# Changing a nanobody's contacts with a DeoR family regulator

Target, a DeoR family transcriptional regulator from Oscillospiraceae (possibly one domain of it): MGPSERRQAIWEYLCSARFDTTKHLADRFGVCERTIRSDLLALACTYPIETSFGPYGGIRVSNWYHPK

Starting binder, a nanobody: QVQLVESGGGSVQAGGSLRLSCAASGNISSFYEMGWFRQGPGKEREGVASIRIRSGTTYYTDSVKGRFTISQDNAKNTIYLQMNSLKPEDTAMYFCAGDDESNRFATDIDDIAYWGRGTQVTVSS

Predicted complex (target, then binder):
């Protein structure tokens, strides 16, 4: 699976799950966390992805966004 | 290299208040997020509160909600943690942390780019 295909799969998964951590995404997609962070930076250029390192932190799809 | 320096720690009786400050050596508007972590004796470091610098969105761990308030003063390049109704279980070393935009997806505590040295808070009965 190439980087573009992996990034699309991550986005589709996040749309369904609404929230995840970089550790779980790395495990799910079989790549290191650094690769997941690079993928998320690229996706965030196009899609409404929110993040936080604070309490209950992780990766979220913005509440207002729901794919068709 | 941005440096974070905490201050305002000390000893206080239960029910008391303290205000922690974290001054940045650079402009905090360059950060995506800043926040406070703490580590109590024999415990893992845990997130306490954080703030998204540009939006002002805040996050709090459940044990401090309603008692602690994180805030920012961009003119002073400082974030604060107002700690009210302090309890002995709040006793810990408190650390300031921050990440810029390029590191905003490093949400694991081990990957956060900027840390202060910490300031001790001790709450006695």
């Amino acid at each position: 699976m190439g980087p573009s295909e992996r990034r699309q799969a991550i986005w589709e998964y996040l749309c369904s799950a609404r929230f995840d951590t970089t550790k779980h995404l790395a495990d799910r997609f079989g790549v290191c966390e650094r690769t997941i962070r690079s993928d998320l930076l690229a996706l965030a250029c196009t899609y409404p992805i929110e993040t936080s390192f604070g309490p209950y932190g992780g990766i979220r799809v913005s509440n207002w966004y729901h794919p068709k | 290299q941005v440096q974070l320096v905490e201050s305002g720690g000390g000893s206080v009786q239960a029910g008391g208040s303290l205000r922690l400050s974290c001054a940045a050596s650079g402009n905090i508007s360059s950060f995506y997020e800043m926040g406070w972590f703490r580590q109590g004796p024999g415990k893992e470091r845990e997130g306490v509160a954080s703030i998204r610098i540009r939006s002002g969105t805040t996050y709090y761990t459940d044990s401090v909600k309603g008692r602690f308030t994180i805030s920012q003063d961009n003119a002073k390049n400082t974030i604060y943690l107002q700690m009210n109704s302090l309890k002995p279980e709040d006793t810990a070393m408190y650390f300031c942390a921050g990440d810029d935009e390029s590191n905003r997806f490093a949400t694991d505590i081990d990957d956060i780019a900027y840390w202060g040295r910490g300031t001790q808070v001790t709450v006695s009965s």

Residues are numbered sequentially along each chain, not by an antibody scheme. Every effect below rests on how a structure prediction model rated the interface; the structures were computed too, and nothing was measured.

## The site

The target offered three kinds of surface. One was a greasy pocket, formed by Leu40, Leu41, Ala44, Ile49 and Ile59, with Arg37 and Thr51 at hand; the binder's Phe105 filled it. The second was charged: target Lys23, Glu33 and Arg37, faced by binder Asp108 and Asp111. The third was a strand and loop, Thr51 to Tyr56, met by binder Tyr32, Glu33, Tyr59 and Asp62, among others.

Each step below altered the working design, meaning the best design so far.

## Step 1: E101K and F105V

Glu101, in CDR3, had no steady contact with the target, while Phe105 filled the greasy pocket. The changes gave a lysine and a smaller valine. Predicted affinity decreased, and the working design stayed as it was. The model no longer placed the binder with confidence, so no new contacts can be read. Valine probably filled the pocket less well than phenylalanine, though E101K may have contributed.

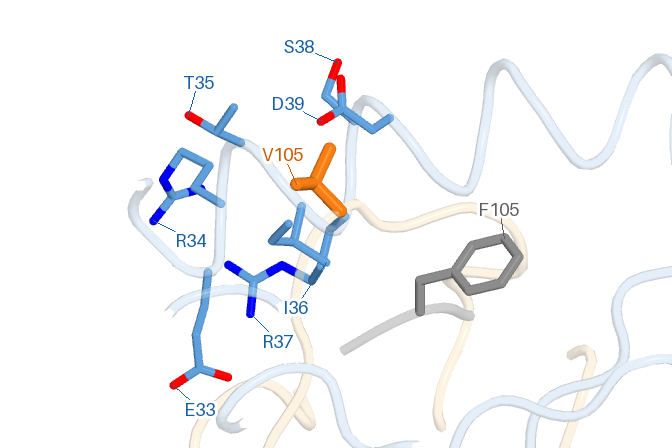
F105V laid onto the earlier pose, with the old side chain gray, the new one orange and target residues Glu33 to Asp39 blue. The close-ups each come from a single predicted structure, whose polar contacts are dashed; some don't hold up in repeat predictions, and the text doesn't count them.

## Step 2: S50K and D111F

Ser50, in CDR2, only grazed target residues Ser52 to Pro55. Asp111, in CDR3, formed a salt bridge with target Arg37 but sat close to the like-charged Glu33. By the model, the double variant was much less likely to bind, and it was set aside. Its pose was uncertain. Phenylalanine cannot replace the polar bond to Arg37, a plausible part of the loss, but S50K was not tested apart.

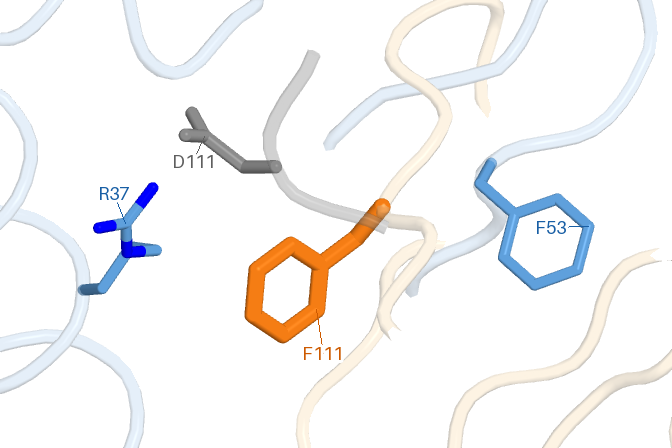
D111F laid onto the earlier pose, near target Arg37 and Phe53.

## Step 3: R52K and A106F

Arg52, in CDR2, lightly touched target Glu50 and Thr51; Ala106, in CDR3, made slight contact with Arg37. One change kept a positive charge, and the other put a large ring in place of a methyl group. Predicted affinity decreased greatly, so neither was kept. With no reliable pose, the cause stayed open; crowding by the phenylalanine is one possibility.

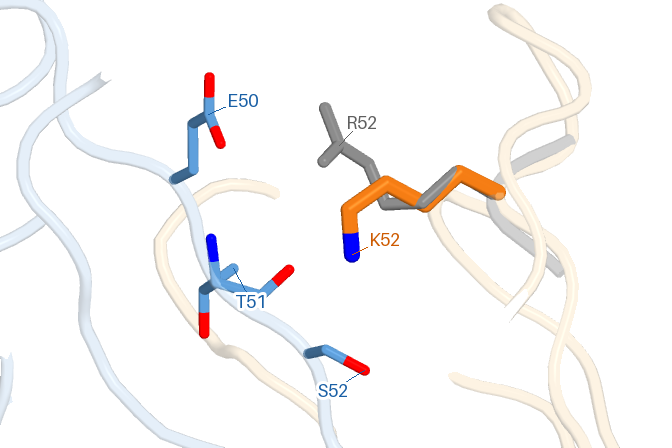
R52K laid onto the earlier pose, near target Glu50, Thr51 and Ser52.

## Step 4: F105L and I112V

Phe105 was changed again, this time to leucine, while Ile112, which rested against target Phe53, became the slightly smaller valine. The variant was less likely to bind, by the model, and the working design was retained. The model did not settle on a dependable pose. Both changes removed greasy bulk, which may have weakened the packing, but their shares cannot be separated.

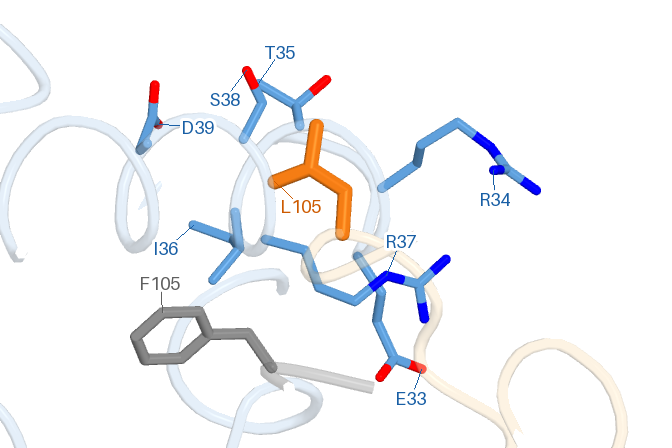
F105L laid onto the earlier pose, near target residues Glu33 to Asp39.

## Step 5: D99N and N103D

Asp99 lay against target Phe53, and Asn103 had no steady contact; both are in CDR3. The changes removed a negative charge at one position and added one at the other. Predicted affinity increased, and both were carried forward. Asn99 still packed against Phe53, and Asp103 still touched nothing steadily. The listed contacts therefore do not explain the gain.

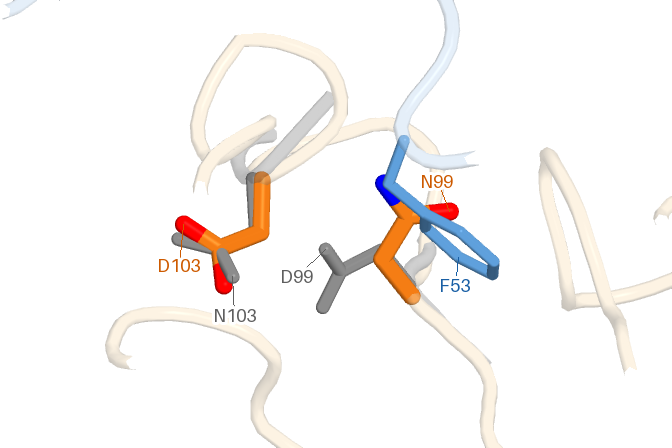
D99N and N103D, with target Phe53.

## Step 6: S50W and D111Y

Ser50 still brushed the Ser52 to Pro55 stretch, and Asp111 still bridged to Arg37 beside Glu33. Both now became large aromatics. The model made this variant much less likely to bind, and the working design did not change. No trustworthy arrangement emerged. Two bulky rings replacing two small side chains may simply not have fitted.

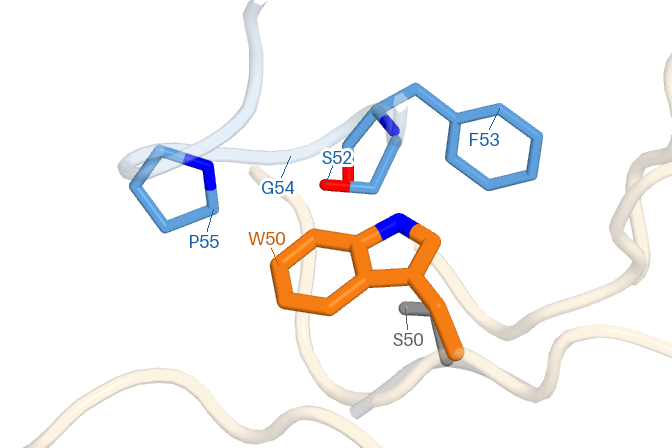
S50W, near target Ser52, Phe53, Gly54 and Pro55.

## Step 7: S50A and F105L

This step paired the loss of Ser50's hydroxyl group with leucine in place of Phe105, the pocket residue. Predicted affinity decreased greatly, and both changes were dropped. The pose was again uncertain. Leucine is greasy but lacks the flat aromatic ring, so poorer pocket filling is a reasonable inference; the part played by S50A is unknown.

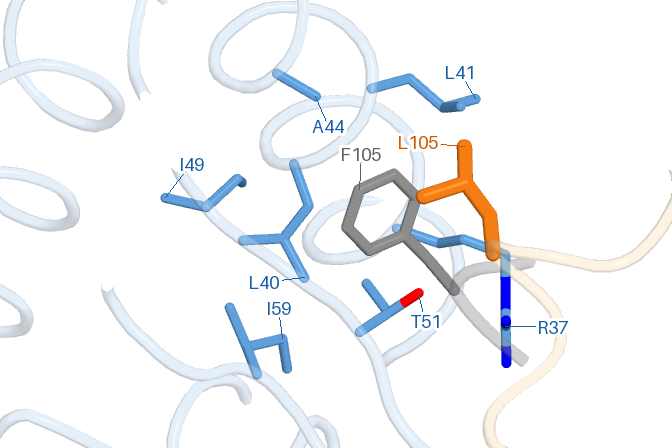
F105L, with target Arg37, Leu40, Leu41, Ala44, Ile49, Thr51 and Ile59.

## Step 8: R104L, A106Y and D108W

Arg104 packed against target Thr51 and hydrogen-bonded to it through its own backbone. Ala106 lightly touched Arg37 and Phe53. Asp108 packed against Lys23, with Glu33 close by. By the model, the triple variant was far less likely to bind, and it was not kept. Its placement could not be trusted. Tryptophan lacks the negative charge that suits Lys23, one likely factor among three changes.

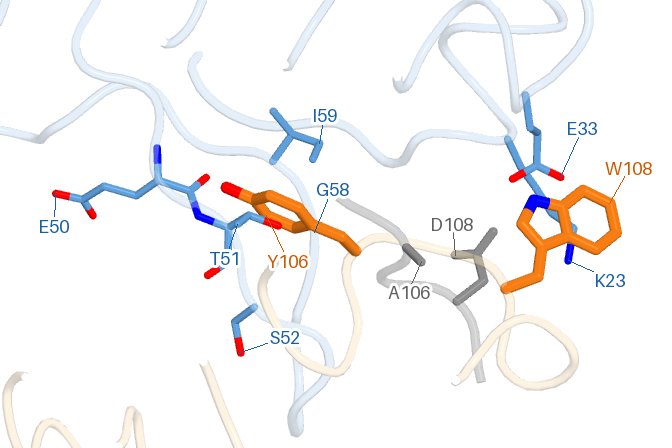
A106Y and D108W laid onto the earlier pose, near target Lys23, Glu33, Thr51 and Gly58, among others.

## Step 9: Y59M and D108E

Tyr59, in CDR2, packed against target Ser52; Asp108 packed against Lys23. One change replaced an aromatic with a flexible greasy chain, and the other lengthened an acid. Predicted affinity increased, and both entered the working design. Met59 kept the Ser52 contact. Glu108 hydrogen-bonded to Thr22 and to the backbone of Lys23, a likely benefit of its longer acidic chain, although Y59M came with it.

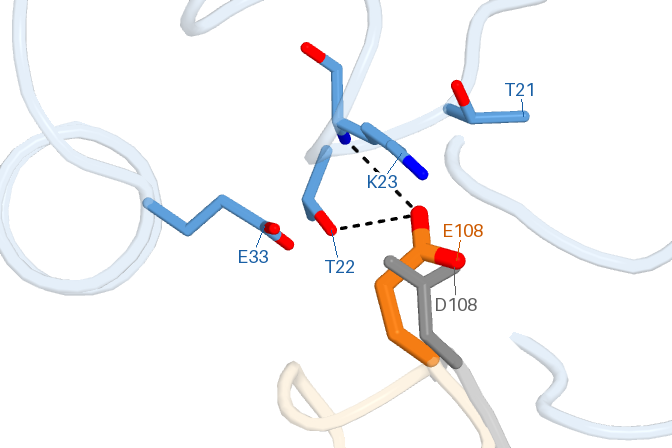
D108E, near target Thr21, Thr22, Lys23 and Glu33.

## Step 10: E101L, R104I and D111N

Glu101 had no steady contact. Arg104 hydrogen-bonded to the backbone of target Ile49 and, through its own backbone, to Thr51. Asp111 held its salt bridge with Arg37 near Glu33. The triple variant was more likely to bind, by the model, and became the working design. Ile104 kept the backbone bond and packed against Thr51; Asn111 hydrogen-bonded to both Glu33 and Arg37, and Asp103 now bridged to Arg37. Removing a negative charge beside Glu33 probably helped, but the three changes were not separated.

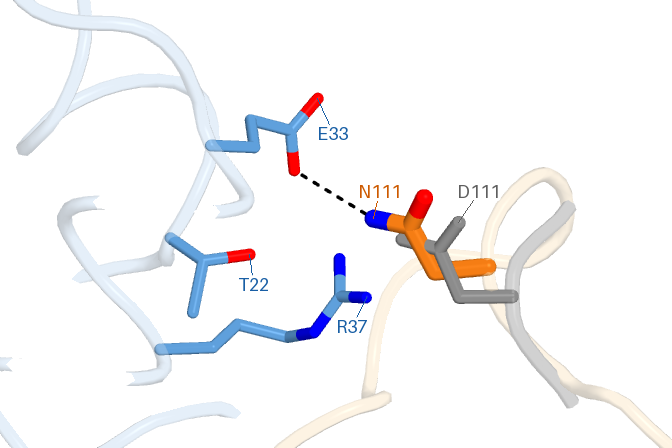
D111N, near target Thr22, Glu33 and Arg37.

## Step 11: I104L and E108W

Ile104 packed against Thr51 and bonded to it through its backbone. Glu108 packed against Lys23 and hydrogen-bonded to that residue's backbone. Leucine and tryptophan took their places. Predicted affinity fell sharply, and the working design stood. The model gave no reliable pose. As a neutral residue, tryptophan could not offer Lys23 an opposite charge, which may account for part of the fall.

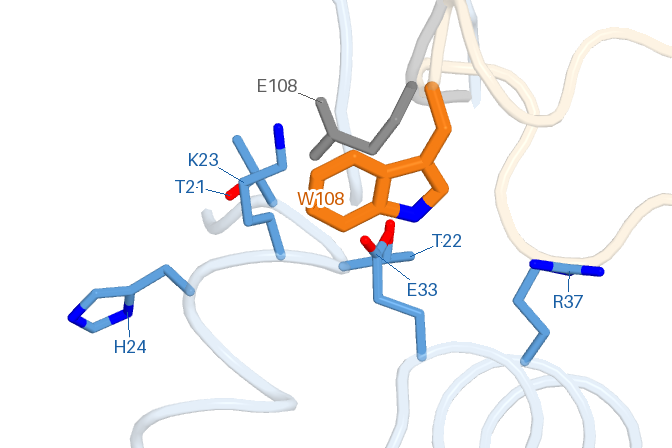
E108W laid onto the earlier pose, near target Thr22, Lys23, Glu33 and Arg37, among others.

## Step 12: Y32W, D103E and T107L

Tyr32, in CDR1, packed against Thr51 and hydrogen-bonded to its backbone. Asp103 bridged to Arg37, and Thr107 packed against Ser52 and Phe53. All three side chains became larger. The model judged binding much less likely, and none was adopted. The interface could not be placed confidently. Added bulk at three contacting positions is a possible cause, with no way to rank them.

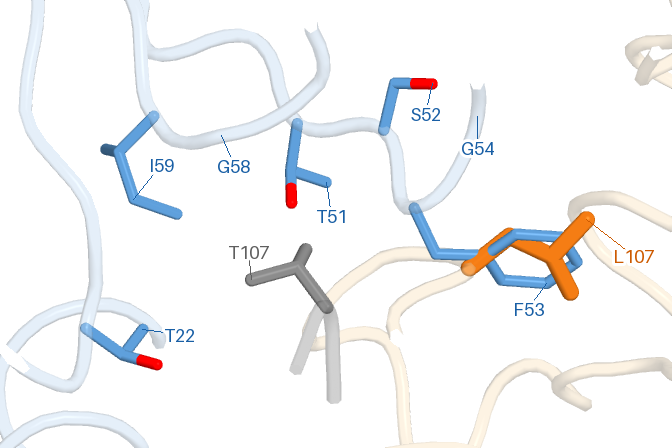
T107L laid onto the earlier pose, near target Thr51, Ser52, Phe53 and Gly58, among others.

## Step 13: Y32V, I104G and F105V

These changes trimmed Tyr32 and Ile104, both in contact with Thr51, and Phe105 in the pocket. Predicted affinity decreased greatly, leaving the working design in place. Here the pose was readable: Val32 had no steady contact, Gly104 made only slight ones, and Val105 no longer reached Ala44, Ile49 or Ile59. The loss of side-chain surface probably outweighed new bonds from Asp103 to Arg37 and from Ala106 to Phe53.

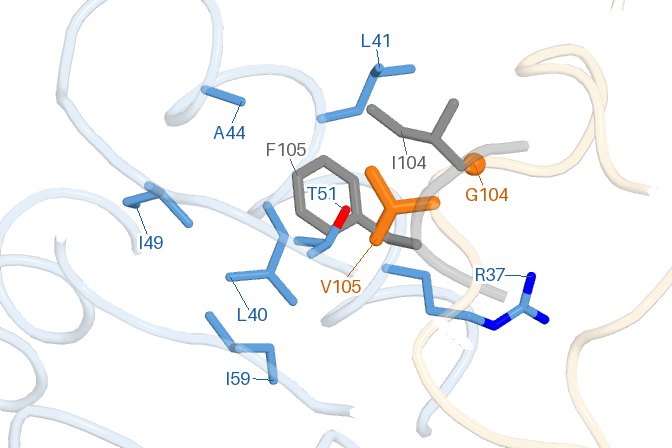
F105V and I104G, with target Arg37, Leu40, Leu41, Ala44, Ile49, Thr51 and Ile59.

## Step 14: R52L and E108D

Arg52 now hydrogen-bonded to the backbone of Thr51, while Glu108 engaged Lys23. The changes removed the arginine's charge and shortened the acid. Predicted affinity was essentially unchanged, and the working design was kept. Leu52 only skimmed Thr51, but Asp108 bonded to Thr22 and the backbone of Lys23, and binder Glu33 gained a bond to the backbone of Gly54. These gains may have offset the lost arginine bond.

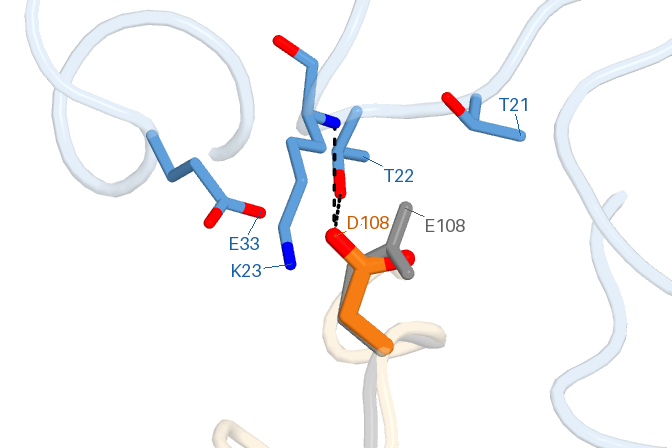
E108D, near target Thr21, Thr22, Lys23 and Glu33.

## Step 15: E33D and S50G

Binder Glu33, in CDR1, hydrogen-bonded to Ser52 and to the backbone of Phe53, and packed against both. Ser50 lay lightly against the same loop. The changes shortened the acid and removed the serine side chain. The variant was far less likely to bind, by the model, and was not carried on. The pose was not dependable. Aspartate keeps the charge but is shorter, so it may have reached the loop less well.

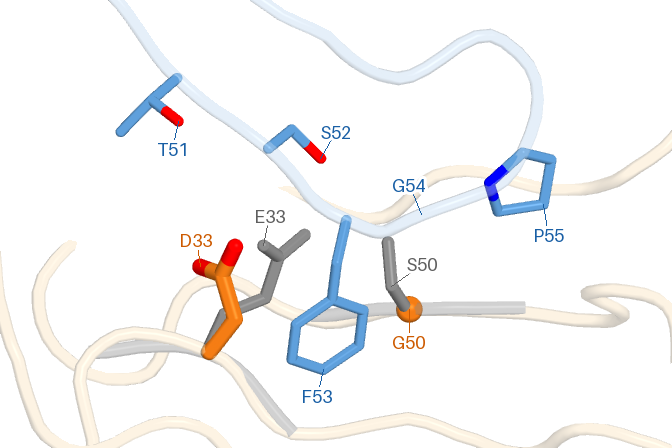
E33D and S50G laid onto the earlier pose, near target Thr51, Ser52, Phe53, Gly54 and Pro55.

## Step 16: N99Q and I104Y

Asn99 packed against Phe53, and Ile104 against Thr51. The changes lengthened one amide and replaced a compact greasy chain with a larger aromatic. Predicted affinity decreased greatly, and the working design remained. Both new residues kept the contacts of the old ones, but Tyr32 lost its packing on Thr51 and Asn111 its packing on Arg37. Those two losses hardly seem to explain so large a drop.

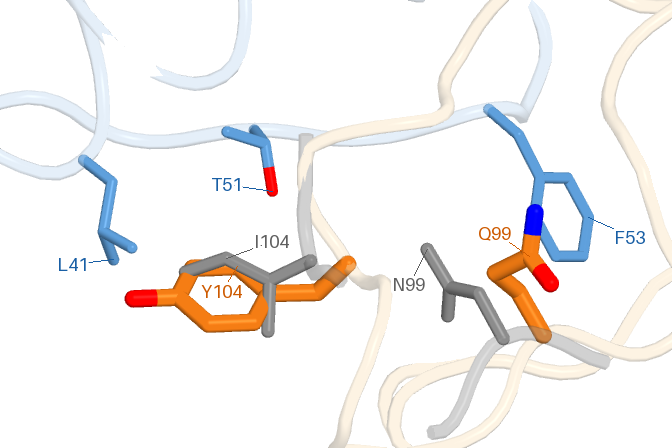
I104Y and N99Q, near target Leu41, Thr51 and Phe53.

## The final design

The best design overall was the one reached at step 10. It carries Y59M, D99N, E101L, N103D, R104I, D108E and D111N, and its predicted affinity is far higher than that of the start.

Final binder: QVQLVESGGGSVQAGGSLRLSCAASGNISSFYEMGWFRQGPGKEREGVASIRIRSGTTMYTDSVKGRFTISQDNAKNTIYLQMNSLKPEDTAMYFCAGNDLSDIFATEIDNIAYWGRGTQVTVSS

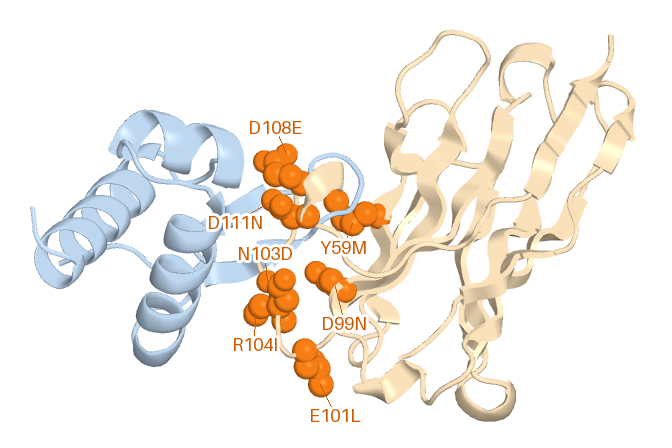
The whole final complex, with the target pale blue, the binder pale orange and the side chains that differ from the start shown as orange spheres.

## What this target wants from a binder

The predictions favor a large aromatic in the greasy pocket. Phe105 did that job throughout, and every set that replaced it with valine or leucine scored lower, though never as a lone change.

Near Lys23, they favor an acid at position 108. Glutamate and aspartate both served, while both sets with tryptophan there fell far. Beside Glu33 and Arg37, position 111 seems to want a small polar side chain: asparagine came in with a gain, and sets with phenylalanine or tyrosine did badly. Asp103 can add a salt bridge to Arg37.

Along Thr51 to Phe53, the favored pattern is Tyr32, Glu33, Asn99 and a compact greasy residue at 104. Isoleucine arrived there with a gain, whereas sets with leucine, glycine or tyrosine lost heavily. Arg52's bond looks dispensable, at least alongside E108D.

The model gives reason to avoid bulk at positions 50 and 106, and to leave Ser50 alone, since all four sets that changed it fell far. Most of these lessons come from combined changes, so single changes would be the natural next test.